# Side-chain edits in a nanobody against a Pseudomonas HEAT repeat protein

Target, a HEAT repeat domain-containing protein from Pseudomonas: MNIQNKLSLTELESLLKSDNEQELIEALMYAVFNIDESRWIQAKCHELIYSDKSLNIKGLAITCLGHVARIHGAIDKNITIPLLIKLSKDQDLSGRASDALDDIEQFVKNKDIIR

Starting nanobody (VHH): EVQLLESGGGEVQPGGSLRLSCAASGFTFSDYDMSWYRQAPGKQREWVSVINDQGDTGYAESVKGRFTISRDNAKNTLYLQMSSLRAEDTAVYYCAKLSLSTRSLKVDYWGQGTLVTVKP

Computed backbone of the complex, before any changes:
């Protein structure tokens, strides 16, 4: 995919549902680095993690939650952190989940704690 | 034996509200993350919302602010309160029990589904 052209949110929504794994991967990476809305990006990562997509796609979505922490300094503490803690115990996804948790610890200073 | 029994679907006008319920049995309900999925005609099933064992919630972008997931652990029941309904919310809605497995996060069990139709 040529990412030199700007993609609309509508185009990204469609690409993130693609059955073409390479197309989806490129769309997610484009969104993470080009969409200036951390809540939207996190929602898309959650949608992929809870989907029937491959471990490769779910793993990338987990890594991208870490990228959101690095780029935006903000993460949804209510759902994202407990999800990553559970995934850190998953045999297939634990490495990526632990890395994303480390990113959150390092780059998110003003954590919202909603009880 | 795990059972998930959805109810509360029906026909509603745009802007209307519905409350879906899912009666769960055959497992320790409070130990598990629970989720709603939906499948519109001719489309792939998509994730709608999750509530974890601590009561924290997450939502797909398309329903955020309009849908509220909740659980009553004493009654072994999962809920989805839907408001400001739109035509694109028309779908069969499924209750899902998520895995505690140390293998990738997956749906362990699906309910039969309950149909929600939003008509002009």
């Amino acid at each position: 995919m040529n990412i030199q052209n700007k993609l609309s949110l509508t185009e990204l929504e469609s690409l993130l549902k693609s059955d073409n794994e390479q197309e989806l991967i490129e769309a997610l990476m484009y969104a993470v680095f080009n969409i200036d809305e951390s809540r939207w990006i996190q929602a898309k990562c959650h949608e992929l993690i809870y989907s029937d997509k491959s471990l490769n796609i779910k793993g990338l979505a987990i890594t991208c939650l870490g990228h959101v922490a690095r780029i935006h300094g903000a993460i949804d503490k209510n759902i994202t952190i407990p999800l990553l803690i559970k995934l850190s115990k998953d045999q297939d996804l634990s490495g990526r989940a632990s890395d994303a948790l480390d990113d959150i610890e390092q780059f998110v200073k003003n954590k919202d704690i909603i009880r | 034996e795990v059972q998930l029994l959805e109810s509360g679907g029906g026909e509603v006008q745009p802007g209307g509200s519905l409350r879906l319920s899912c009666a769960a049995s055959g497992f320790t309900f409070s130990d598990y993350d629970m989720s709603w999925y939906r499948q519109a005609p001719g489309k792939q099933r998509e994730w709608v919302s999750v509530i974890n064992d601590q009561g924290d919630t997450g939502y797909a972008e398309s329903v955020k602010g309009r849908f509220t997931i909740s659980r009553d652990n004493a009654k072994n029941t999962l809920y989805l309160q839907m408001s400001s309904l739109r035509a694109e919310d028309t779908a069969v809605y499924y209750c899902a029990k998520l895995s505690l497995s140390t293998r990738s996060l997956k749906v362990d069990y699906w309910g039969q589904g309950t149909l929600v139709t939003v008509k002009p």

All structures here were predicted, and the effect of each edit was computed from them rather than measured. Residues are numbered sequentially along each chain, not by an antibody scheme.

The site combined helical target residues, including E47, Y50, K58 and K86, with loops bearing N78, I79, D90 and Q91. In the starting model, binder W47, V50, L98 and L105 gathered around target Y50, while binder Y37 hydrogen-bonded to its backbone. Binder D33 and D53 formed salt bridges with target K86, and the CDR3 backbone hydrogen-bonded to target K58, D90 and Q91.

## S104V

S104V, in CDR3, was computed to be favorable relative to the starting design. The serine had made a backbone hydrogen bond to target D90. Valine kept that bond and also packed against target K86. Lysine has a long hydrocarbon stretch beneath its charge, which probably suited a small nonpolar neighbor better than a hydroxyl. This mutant became the running best.

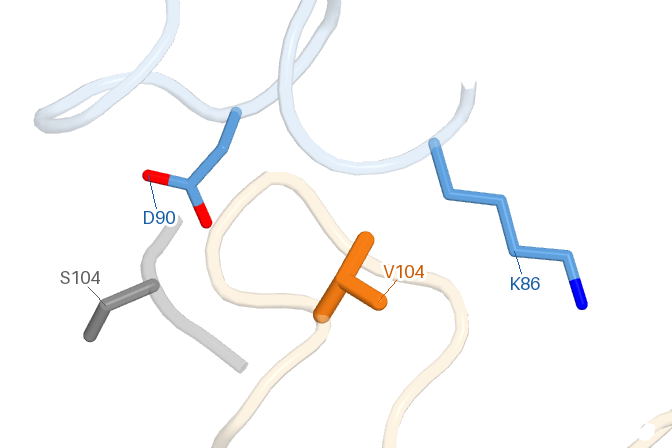
S104V beside target K86 and D90, with the old binder laid onto the new pose, the old side chain gray, the new one orange and target residues blue. These views use one predicted model apiece and draw its polar contacts as dashes; some don't hold up in repeat predictions, and the text doesn't count them.

## V50A

V50A, in CDR2, was predicted to weaken binding sharply. The binder's valine had rested against target Y50, and with alanine the complex could not be modelled with confidence. Trimming the side chain to a methyl group may have removed support for the target's ring, but there was no reliable structure to confirm this.

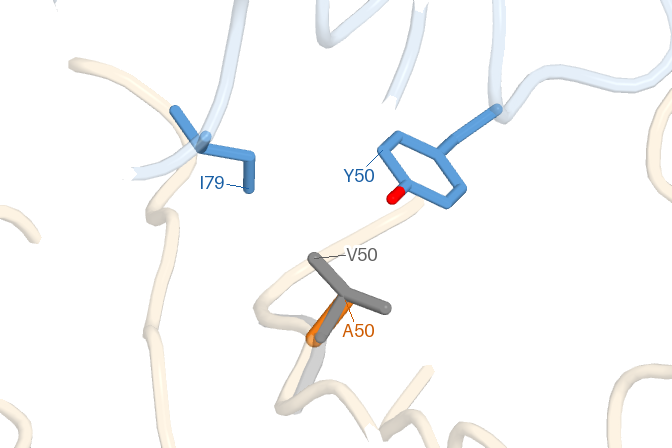
V50A with target Y50 and I79.

## V50I+V104K

V50I+V104K came out far behind in the prediction. Isoleucine still lay against target Y50 and also reached I79. Lysine at 104, however, gave up the packing with target K86 and the backbone bond to D90, only grazing that loop. Binder T102 lost a hydrogen bond to target Q91, binder R103 its salt bridge with target D92, and binder L105 its contact with target I49. A positive charge near target K86 may have displaced CDR3, although neither edit was tested alone.

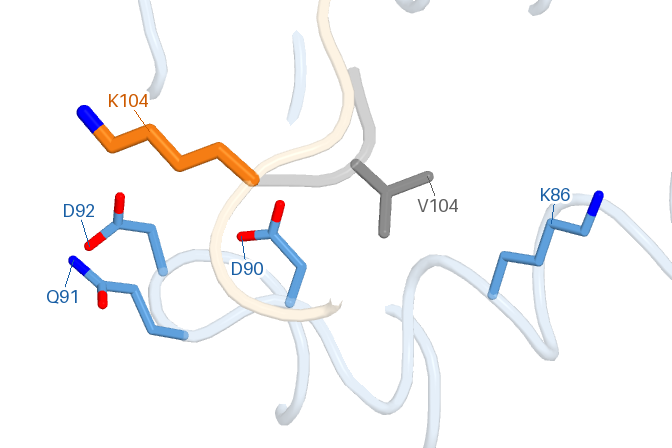
V104K with target K86, D90, Q91 and D92.

## D33P+L98W

D33P+L98W was computed to be strongly unfavorable. Previously, D33 in CDR1 had paired with target K86, and L98 in CDR3 had leaned on target Y50. The mutant gave no dependable binding geometry. Proline removes the charge and constrains the backbone, while tryptophan needs much more room than leucine, so either could have been responsible.

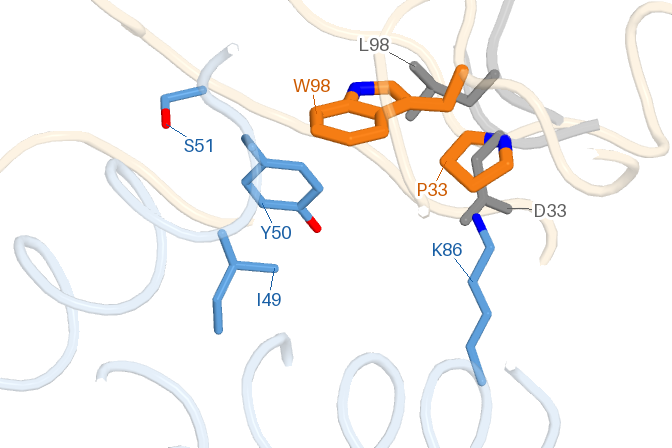
D33P+L98W with target I49, Y50, S51 and K86.

## D56L

The CDR2 edit D56L was expected to hurt. Aspartate had packed against target N78, and leucine kept that contact while extending to P82. The added contact did not explain the setback. One possibility is that a bulky hydrophobic group was a poor match beside the polar asparagine.

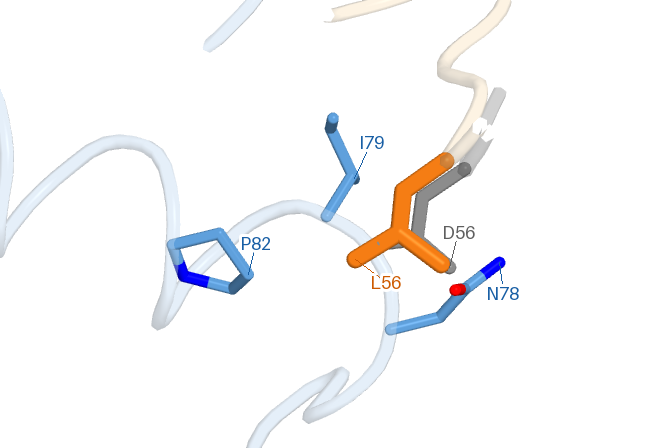
D56L with target N78, I79 and P82.

## L98V+V104Y

With L98V+V104Y, the modelled interface deteriorated. The shorter valine at 98 scarcely reached target Y50. Tyrosine at 104 lost the packing against target K86 and the backbone bond to D90. Binder L100 picked up contact with K86, but a hydrogen bond from binder T102 to target Q91 disappeared, as did the salt bridge from binder R103 to target D92. Too little reach at 98 and too much bulk at 104 may both have contributed.

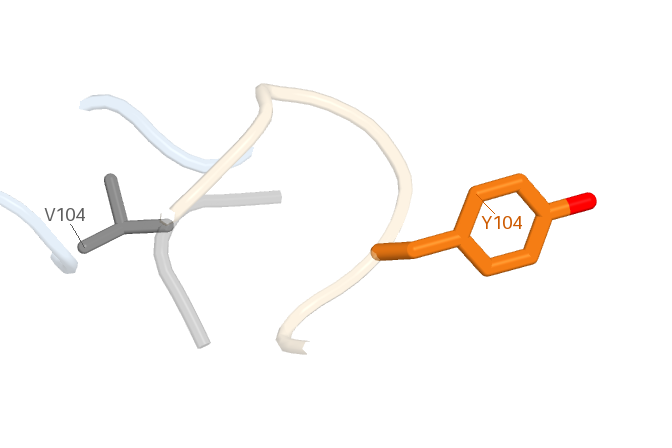
V104Y, with the old binder laid onto the new pose and no target residue near enough to be drawn.

## T102A+L105Y

T102A+L105Y, both in CDR3, was predicted to weaken binding substantially. Threonine had held target Q91 through backbone-to-backbone and additional hydrogen bonding, whereas alanine merely brushed that loop. Leucine at 105 had nestled among target I49, L87 and L93, but tyrosine retained only L87. The larger, hydroxyl-bearing ring probably fitted this aliphatic patch poorly, though its cost could not be separated from that of T102A.

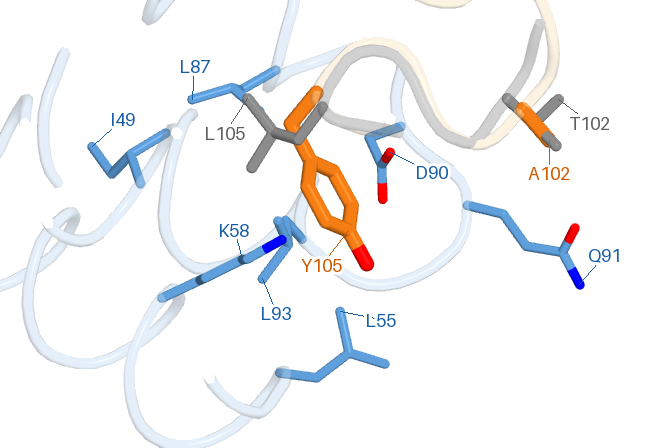
T102A+L105Y with target I49, L55, K58, L87, D90, Q91 and L93.

## N52D+V104P

The prediction put N52D+V104P far behind the running best. Binder position 52, in CDR2, made only marginal contact before and after, so the new acid gained no salt bridge with nearby target K86. Proline at 104 packed against target D90 but lost both the backbone bond to it and the K86 contact. That bond's loss was consistent with proline having no amide hydrogen to donate. Elsewhere, binder R103 settled against target Q91, while binder L98 came away from target Y50. Each edit's share remained unresolved.

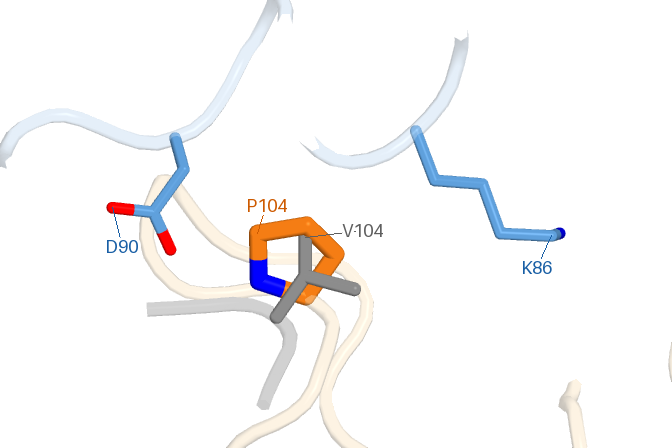
V104P with target K86 and D90.

## G58D+L105I

G58D+L105I was expected to hurt considerably. G58 in CDR2 had sat at the fringe of target I79, and binder L105 had contacted target I49, L87 and L93. The mutant could not be placed reliably on the target. A charge beside hydrophobic I79 could have interfered, as could moving the side-chain branch at 105 closer to the backbone.

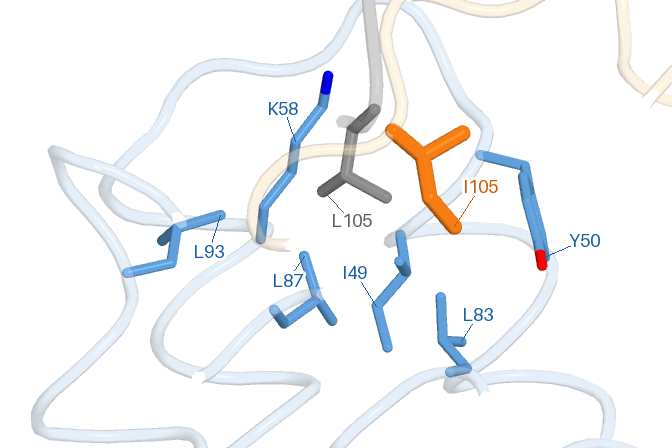
L105I, with the mutant laid onto the earlier design's pose, among target I49, Y50, K58, L83, L87 and L93.

## V50T

The modelled interface deteriorated markedly with V50T. Threonine has nearly the shape of valine and still packed against target Y50, yet binder T102 lost its hydrogen bonding to target Q91. Together with V50A, this suggested that the position needed both valine's bulk and its nonpolar surface. The contacts did not reveal how the effect spread to CDR3.

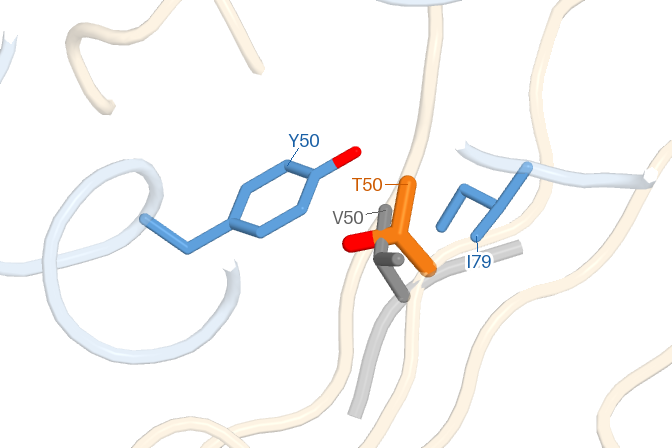
V50T with target Y50 and I79.

## D56T

D56T was computed to be unfavorable. Threonine maintained the contact with target N78 and added I79. As with leucine, touching more of the target from this position brought no benefit, and the contacts offered no clear cause.

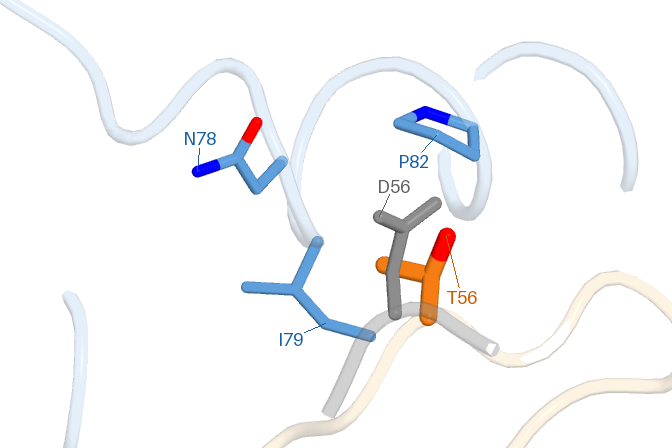
D56T with target N78, I79 and P82.

## L98I

L98I came out behind in the prediction, leaving the S104V mutant as the running best. Leucine had packed against target Y50, but its isomer made no stable target contact. Binder T102 also lost a hydrogen bond to target Q91, and binder L105 separated from target I49. Like valine, isoleucine branches next to the backbone, which may have kept its bulk too far from the target's ring.

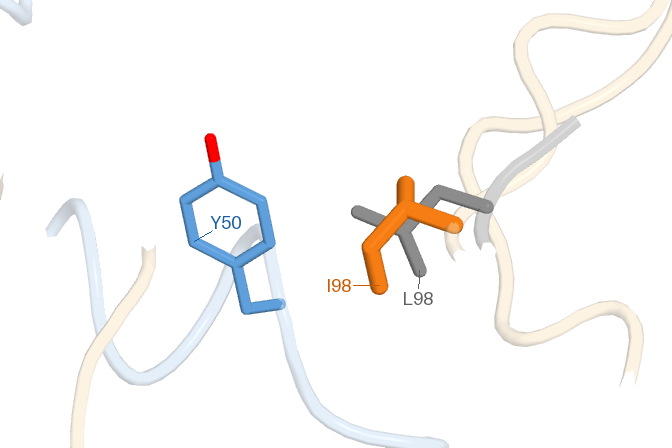
L98I with target Y50.

## S30A+L98Y

S30A+L98Y was predicted to strengthen binding. Position 30, in CDR1, had no lasting target contact in either form. Tyrosine at 98 preserved the packing against target Y50 and added a hydrogen bond to its backbone. Binder D33 also gained a hydrogen bond to target Y50 and packing with both Y50 and K86. In exchange, framework Q44, W47 and A60 lost their respective contacts with target D19, H46 and E47.

An aromatic ring tipped with a hydroxyl seemed well suited to a spot offering both a packing surface and an accessible backbone, although L98Y was not tested apart from S30A. Both edits joined S104V in the running best.

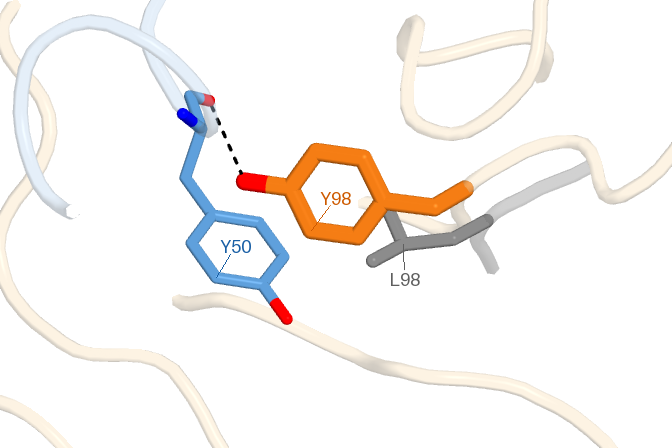
L98Y with target Y50.

## D56G+R103E

With D56G+R103E, the modelled interface improved, and both edits were carried forward. Glycine gave up the packing against target N78, while nearby binder Q54 gained contact with target P82. In CDR3, arginine had lain against target L55, whereas glutamate only skirted D90 and Q91. A salt bridge between binder K106 and target D52 was also lost.

These changes did not readily explain the gain. Glycine might have let CDR2 settle in a way that aspartate, leucine and threonine did not, but the charge reversal at 103 could also have mattered.

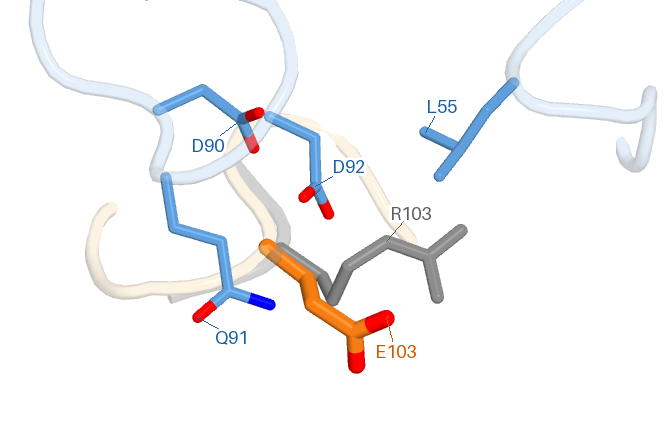
R103E with target L55, D90, Q91 and D92.

## T102G+E103G

T102G+E103G was computed to be unfavorable against the new running best. Position 102 lost its packing and backbone hydrogen bond with target Q91, while 103 remained peripheral. Binder V104, though unedited, stopped packing against target K86, L87 and D90. Consecutive glycines may have made CDR3 too flexible to hold it in place.

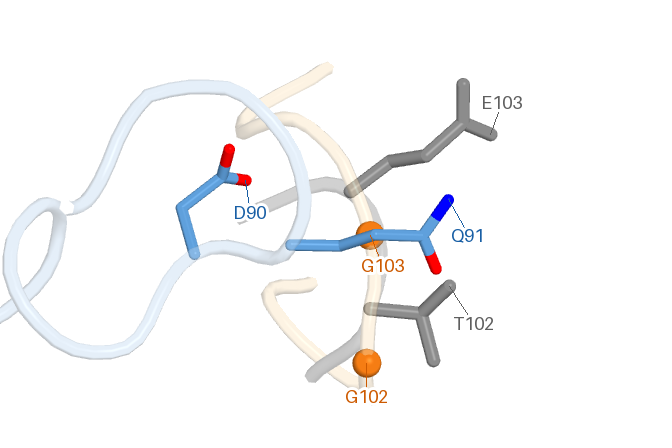
T102G+E103G with target D90 and Q91.

## G56R+Y98L

G56R+Y98L was predicted to weaken binding greatly, and no trustworthy pose emerged. Returning to leucine removed the tyrosine that had hydrogen-bonded to the backbone of target Y50. Arginine put a long, charged side chain where glycine had only just approached target N78 and I79. Earlier designs had accommodated L98, so crowding at 56 was a plausible but unproven contributor.

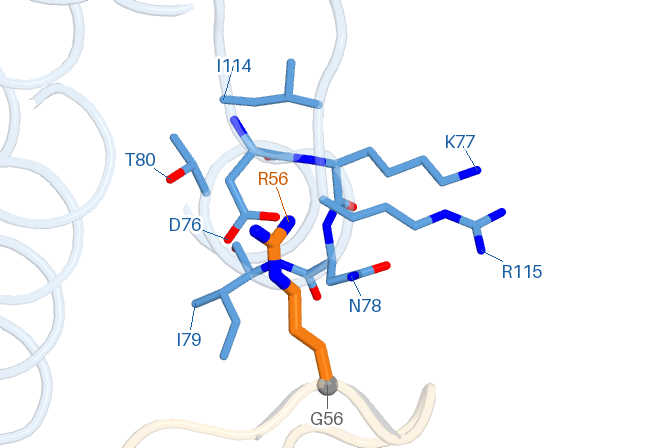
G56R, with the mutant laid onto the earlier design's pose, near target D76 through T80, I114 and R115.

## V104Q

V104Q was expected to hurt and was not retained. Glutamine kept the backbone bond to target D90, hydrogen-bonded with K58 and D92, and touched L55, but it abandoned valine's packing against K86, L87 and D90. Binder S101 replaced L100 against target K86, and binder T102 lost its hold on target Q91. The new polar contacts apparently did not compensate for the loop arrangement that valine had supported.

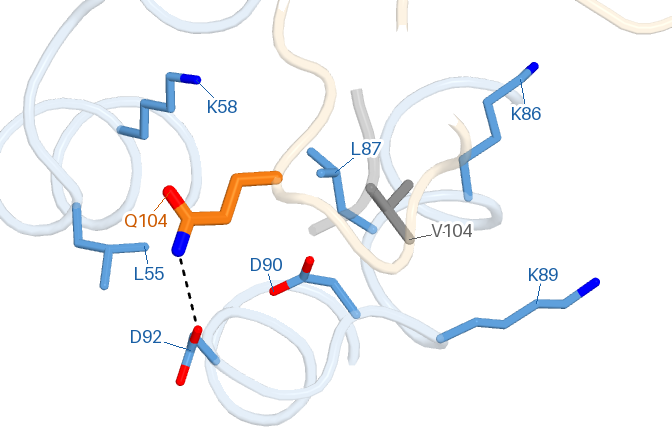
V104Q with target L55, K58, K86, L87, K89, D90 and D92.

## S30A+D56G+L98Y+R103E+S104V

The overall best design carried these edits and came out far ahead of the starting nanobody in the prediction, with a confidently modelled interface.

Final sequence: EVQLLESGGGEVQPGGSLRLSCAASGFTFADYDMSWYRQAPGKQREWVSVINDQGGTGYAESVKGRFTISRDNAKNTLYLQMSSLRAEDTAVYYCAKYSLSTEVLKVDYWGQGTLVTVKP

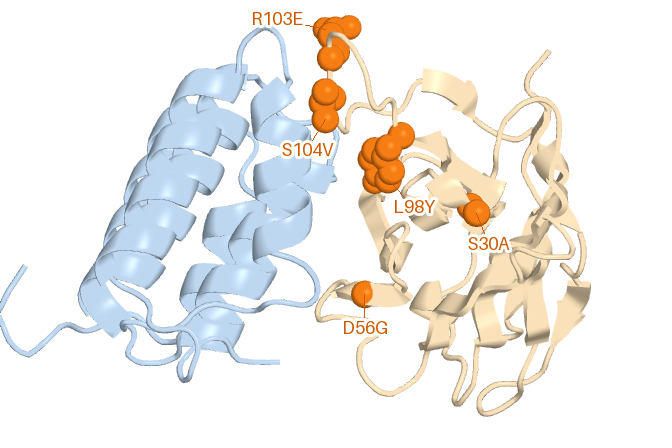
The whole final complex, with the target pale blue, the binder pale orange and side chains that differ from the start as orange spheres.

## What this target wants from a binder

The predictions favored an interface built around target Y50 and K86. Binder W47, V50, Y98 and L105 enclosed target Y50, with Y37 and Y98 bonding to its backbone. Target K86 took acidic partners, binder D33 and D53, together with nonpolar packing from L100 and V104. Binder D33 linked these regions, while T102 and V104 held the target's loop at D90 and Q91 through backbone hydrogen bonds.

Among the binder residues tried, the models preferred compact, nonpolar valine at 50 and 104. On the less direct evidence of paired edits, they favored tyrosine at 98, threonine at 102, leucine at 105, and glycine at 56 together with glutamate at 103.

They disfavored a smaller or polar residue at 50, leucine or threonine at 56, branching next to the backbone at 98, and a long polar side chain at 104. Mutants containing proline at 33 or 104, tyrosine at 104 or 105, or adjacent glycines in CDR3 also fell behind. Extra contacts alone were a poor guide, and mutants that loosened the hold of binder T102 on target Q91 were consistently predicted to bind more weakly.